The site on small ribosomal subunit protein bS6, from the Patescibacteria group, poses the problem of covering an exposed β-sheet and its adjoining loops, where aliphatic and aromatic side chains lie among charged ones. A binder has to bury the former without leaving the latter stripped of water and unpaired.

Target sequence: MKENKIKYQIVVVLDPKVEKKEVFIDKIGDFIDGMGAKVAKKENLGTKELAYEIKENNKADFWILNVESEKNLKFNDFNVFLNREVNVIRYLILK

Starting nanobody (VHH): QLQLVESGGGLVQAGGSLRLSCTASGSVWLMGWFRQGPGKEREFVAVILGPAPDSYYVDSVKGRFTISRDNAKNTLYLQMNSLKSEDTAVYYCAAGSPENPNKAYWGKGTRVTVSS

All structures and binding effects described here were computed, not measured. Numbering is sequential along each chain, not by an antibody scheme. Each round modified the parent, the best design up to that point.

## Round 1: W29I/V47W

Binder Trp29 lay against target Val13, Tyr52, Arg90, Tyr91 and Leu92, while binder Val47 grazed target Ile64. What W29I/V47W produced was weaker predicted binding, and the starting design stayed. The variant could not be placed reliably. Isoleucine may have covered too little of the indole's footprint, or the added bulk at 47 may have interfered.

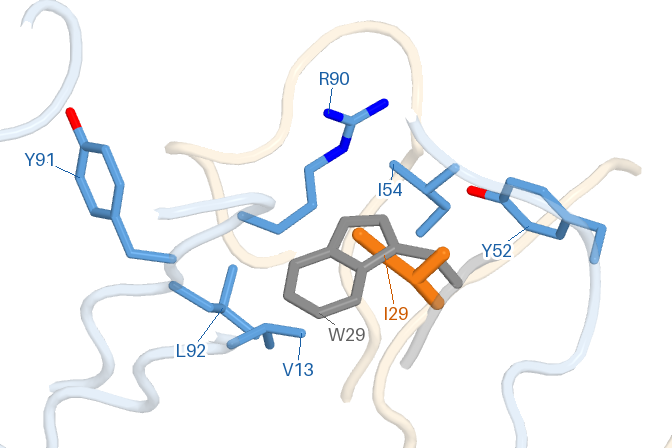
W29I, with the old side chain gray, the new one orange and target residues, including Val13, Tyr52 and Arg90, blue. These views use one predicted model apiece and draw its polar contacts as dashes; the discussion ignores those that don't recur across predictions.

## Round 2: G96L

Binder Gly96 made only glancing contact with target Leu92. Modelled engagement by the G96L variant waned, so glycine was kept. No dependable pose emerged, perhaps because this position has little room for a side chain.

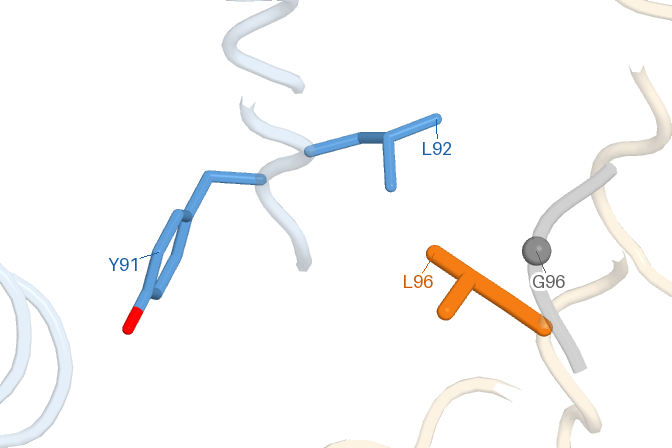
G96L beside target Tyr91 and Leu92.

## Round 3: P51I/D54L

Binder Pro51 had no steady partner, and binder Asp54 formed a salt bridge with target Lys48. Taken together, P51I/D54L appeared to favor binding in the prediction, and the variant became the parent.

Binder Ile51 nestled against target Leu50, Tyr52 and Phe62 and made a backbone-to-backbone hydrogen bond with target Ala51. Binder Leu54 met target Leu45, Lys48 and Phe62, and several other contacts were redistributed. Replacing proline frees a backbone NH, and this, with the extra nonpolar burial, plausibly outweighed the lost salt bridge, though neither substitution was tested alone.

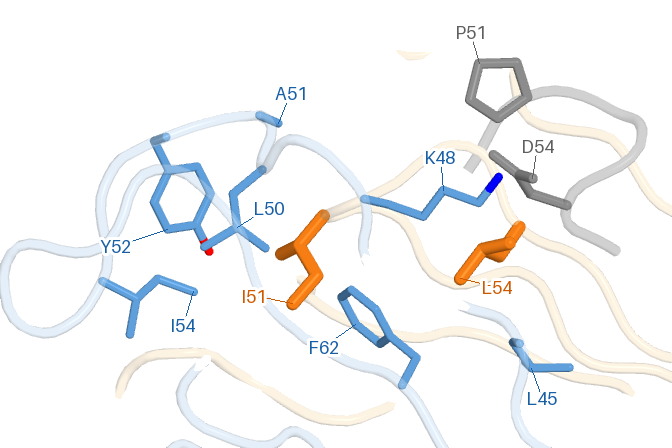
P51I/D54L, with the old binder laid onto the new pose, near target Lys48, Ala51, Tyr52 and Phe62.

## Round 4: G96I/P98K

Binder Gly96 brushed target Leu92, and binder Pro98 brushed target Tyr52 and Arg90. With G96I/P98K, predicted association was strongly disfavored relative to the parent, and the pair was dropped. There was no trustworthy pose. Crowding at 96 would fit round 2, and lysine might also have been repelled by target Arg90.

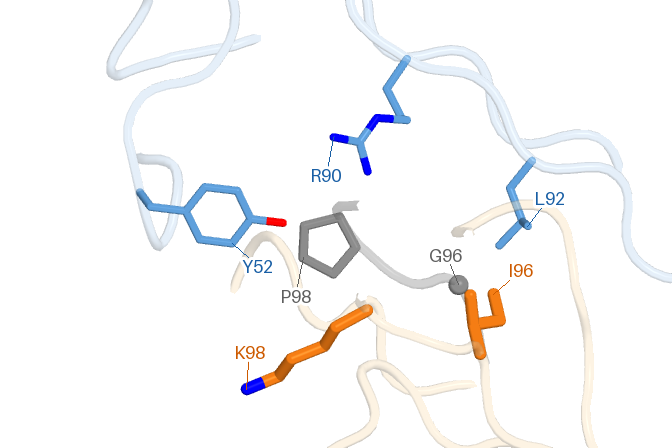
G96I/P98K near target Tyr52, Arg90 and Leu92.

## Round 5: W29F/P98Y

Binder Trp29 now spanned target Val11, Val13 and Arg90 through Leu92, with binder Pro98 skimming target Tyr52 and Arg90. W29F/P98Y produced much weaker predicted binding, and the parent stood. Without a reliable pose, the cause remained open: phenylalanine may have been too small, or tyrosine may have disturbed a loop that proline stiffened.

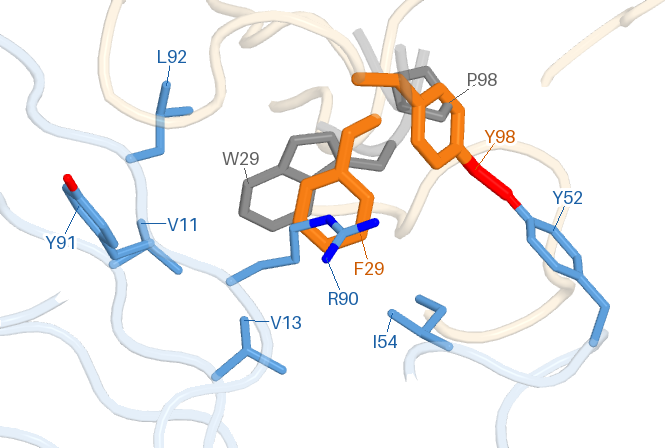
W29F/P98Y with target Val11, Val13, Tyr52 and Arg90.

## Round 6: V47I/G50W

Binder Val47 and Gly50 lightly touched target Ile64 and Ala51, respectively. Computed engagement by the V47I/G50W variant intensified greatly, and both substitutions were carried forward.

Binder Ile47 only grazed target Val11, Ile64 and Leu94, and binder Trp50 still hardly reached target Ala51. These contacts did not explain so large a gain. The larger side chains may have braced the binder's own structure.

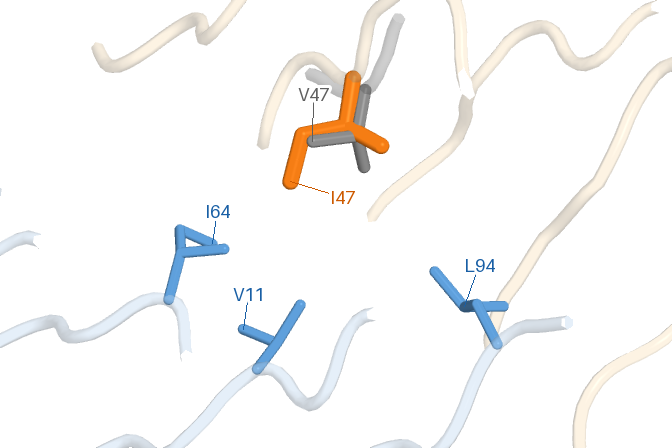
V47I facing target Val11, Ile64 and Leu94.

## Round 7: I51L/P98E

In this parent, binder Ile51 contacted target Leu50, Tyr52, Ile54 and Phe62, while binder Pro98 remained at the fringe of target Tyr52 and Arg90. As a pair, I51L/P98E appeared roughly binding-neutral in the model and was not adopted.

Leucine preserved isoleucine's contacts. Binder Glu98 gained a hydrogen bond to target Tyr52 and a salt bridge to target Arg90, which perhaps only repaid the cost of desolvating its carboxylate.

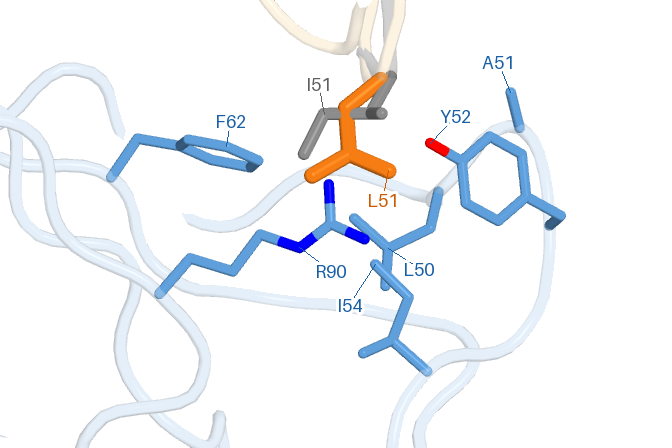
I51L among target Leu50, Tyr52, Ile54 and Phe62.

## Round 8: I51V

Binder Ile51, seated among those same four target side chains, was shortened by one carbon. Predicted association of the I51V variant was disfavored relative to the parent, so isoleucine stayed. Valine kept the backbone hydrogen bond but lost target Ile54 and Phe62, suggesting that side-chain reach mattered here.

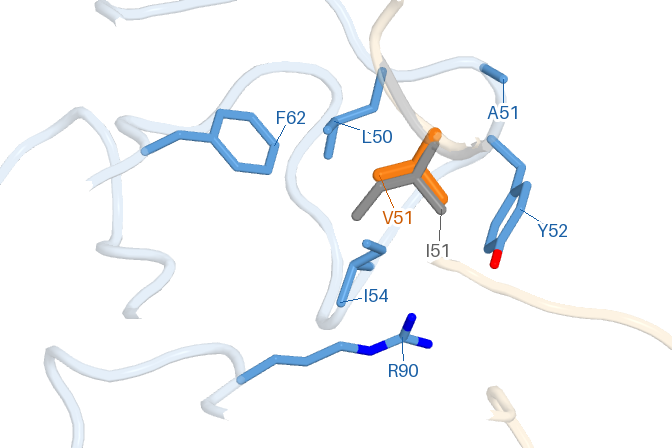
I51V with target Ala51, Ile54 and Phe62.

## Round 9: L30E/L49G

Binder Leu30 rested on target Val11 and Leu92, and binder Leu49 on target Phe62. What L30E/L49G produced was far weaker computed binding, and it was discarded. No convincing pose was found. Putting a charge against nonpolar residues and removing a packing side chain could each have been costly.

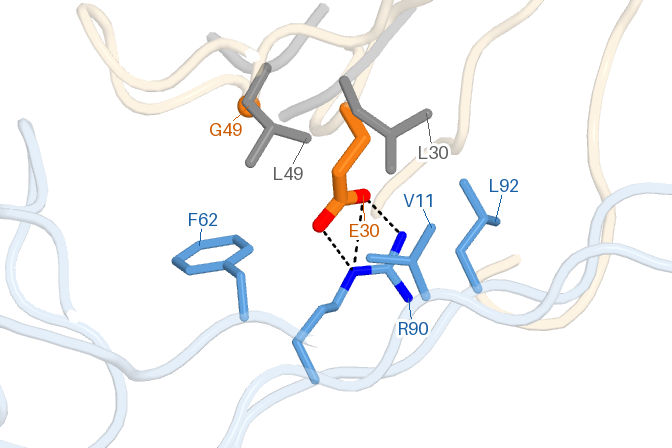
L30E/L49G opposite target Val11, Phe62 and Leu92.

## Round 10: Y56N/N102Q

Binder Tyr56 covered target Glu43, Leu45 and Ile64 and hydrogen-bonded to target Asn66. Binder Asn102 hydrogen-bonded to target Asn83 and the backbone of target Tyr91. Modelled engagement by the Y56N/N102Q variant persisted essentially unchanged, and the parent was retained.

Binder Asn56 bonded to target Glu43 instead, still touching both aliphatic residues. Binder Gln102 lost the backbone bond but kept the one to target Asn83. These polar contacts seemed to tolerate some rearrangement.

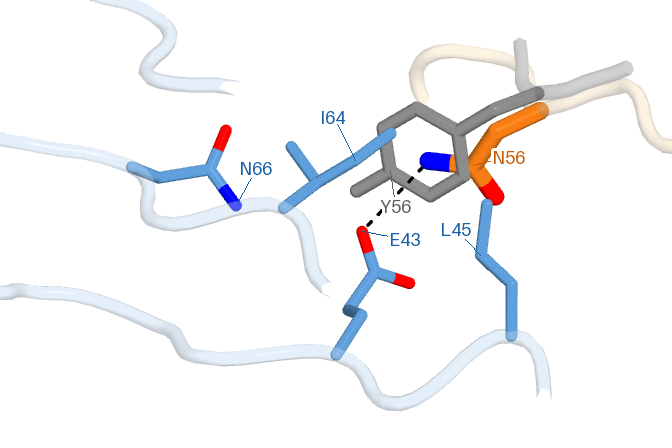
Y56N near target Glu43, Leu45, Ile64 and Asn66.

## Round 11: I51F/N102T

Binder Ile51 bridged target Leu50, Tyr52, Ile54 and Phe62, and binder Asn102 linked target Asn83 and Tyr91. Jointly, I51F/N102T appeared to disfavor binding strongly in the prediction, and neither was kept.

Of those four side chains, binder Phe51 retained only target Tyr52, although its backbone bond survived. Binder Thr102 lost both hydrogen bonds. The ring may have fitted poorly and threonine may have been too short, but their effects could not be separated.

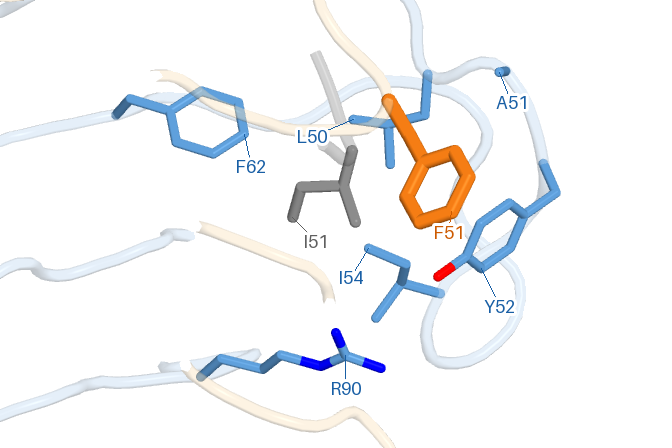
I51F beside target Leu50, Tyr52, Ile54 and Phe62.

## Round 12: L49F

Binder Leu49 leaned on target Phe62 alone. For the binder carrying L49F, predicted association was favored over the parent, which it replaced. Binder Phe49 reached target Val11 and Leu45 as well as Phe62, so the broader ring probably buried more of the sheet's nonpolar face.

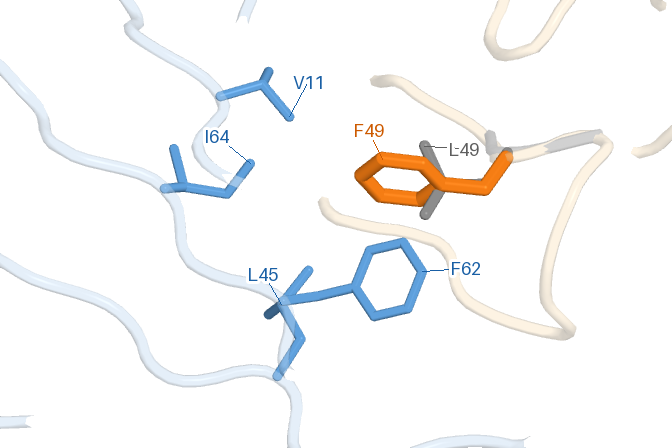
L49F against target Val11, Leu45 and Phe62.

## Round 13: A52I

Binder Ala52 also sat against target Phe62. A52I produced weaker modelled binding, and alanine remained. Isoleucine added contacts with target Lys48 and Leu50, but binder Ile51, Leu54 and Tyr56 lost target Ile54, Phe62 and Leu45, respectively. The extra bulk seemingly lifted its neighbors away.

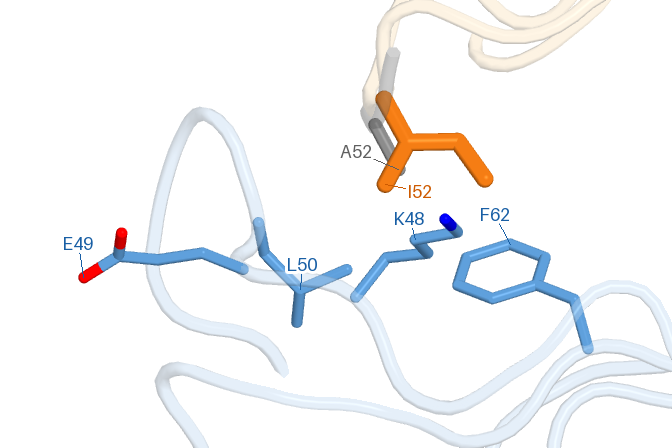
A52I near target Lys48, Leu50 and Phe62.

## Round 14: Y56W/K103I

Binder Tyr56 still met target Glu43, Leu45, Ile64 and Asn66, while binder Lys103 just reached target Leu92. Predicted engagement by the Y56W/K103I variant waned sharply, leaving the parent in place.

Binder Trp56 hydrogen-bonded to target Gln9 instead of Asn66, and binder Ile103 settled on target Leu92. Despite gains elsewhere, including a salt bridge, binder Trp29 lost target Val11 and Tyr91, and binder Leu30 lost target Val11. The binder may have shifted at the expense of its central packing.

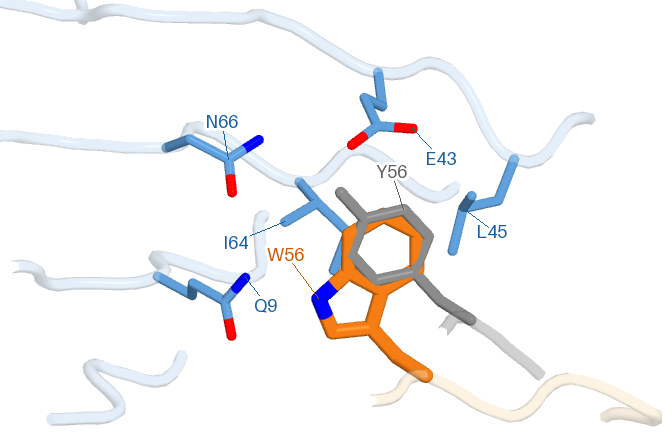
Y56W with target Gln9, Glu43, Leu45 and Ile64.

## Round 15: Y56S

Binder Tyr56, with the same four partners, was cut back to serine. Taken on its own, Y56S appeared about binding-neutral in the calculation, and tyrosine stayed. Serine made only a hydrogen bond to target Glu43, and binder Lys62 came near the like-charged target Lys41. The ring's packing therefore seemed dispensable.

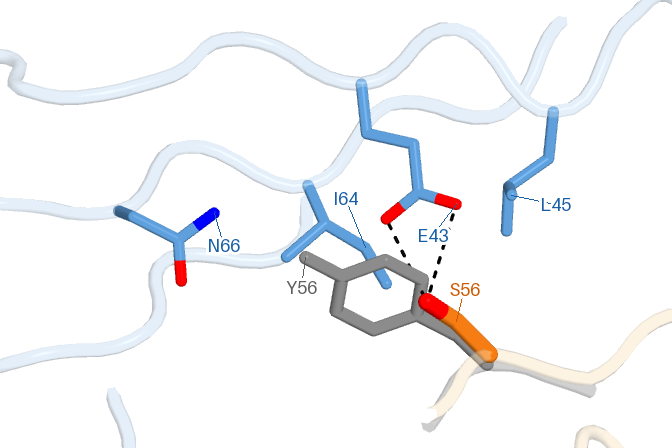
Y56S beside target Glu43, Leu45, Ile64 and Asn66.

## Round 16: F49L/N102I

Binder Phe49 covered target Val11, Leu45 and Phe62, while binder Asn102 bonded to target Asn83 and rested on target Tyr91. With F49L/N102I, computed association was disfavored relative to the parent, which was kept. Leucine reached only target Phe62, and isoleucine lost the hydrogen bond. Undoing round 12 could have sufficed, so the cost at 102 remained uncertain.

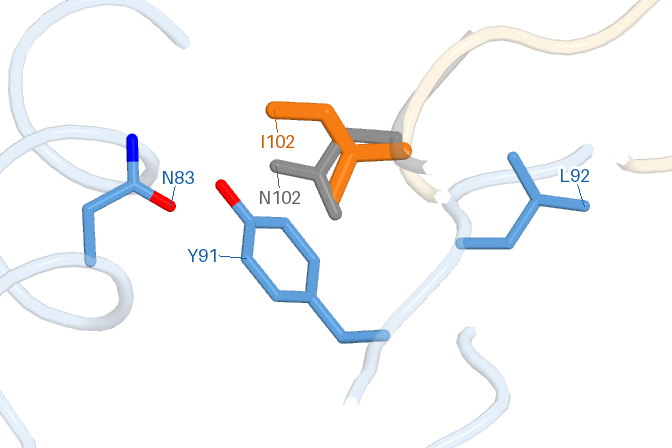
N102I near target Asn83, Tyr91 and Leu92.

## The resulting design

The best design came from round 12 and carried V47I/L49F/G50W/P51I/D54L. It was predicted to bind far better than the start, with a confidently modelled interface.

Final sequence: QLQLVESGGGLVQAGGSLRLSCTASGSVWLMGWFRQGPGKEREFVAIIFWIAPLSYYVDSVKGRFTISRDNAKNTLYLQMNSLKSEDTAVYYCAAGSPENPNKAYWGKGTRVTVSS

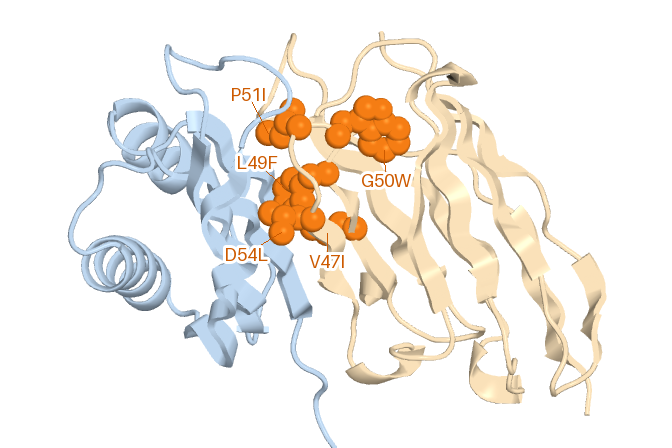
The final complex, with the target pale blue, the binder pale orange and side chains differing from the start as orange spheres.

## What this target wants

The predictions favored closely fitted nonpolar coverage of target Val11, Leu45, Phe62 and the loop from Leu50 to Ile54. On the binder, that meant phenylalanine at 49, a small residue at 52, and isoleucine or perhaps leucine at 51, with its backbone paired to target Ala51. Binder Leu54, Ile47 and Trp50 belonged to favored pairs, with their individual shares unknown.

Binder Trp29 and Leu30 covered the patch around target Val11 and Leu92 and seemed worth preserving, as did an amide at 102 able to reach target Asn83, although all three were varied only in pairs. Binder position 56 tolerated small polar residues.

The predictions disfavored bulk at binder positions 52 and 96, valine at 51, and pairs containing Glu30, Gly49, Phe51 or Trp56. Variants that gained salt bridges brought no predicted improvement, so preserving the nonpolar fit seemed to come first.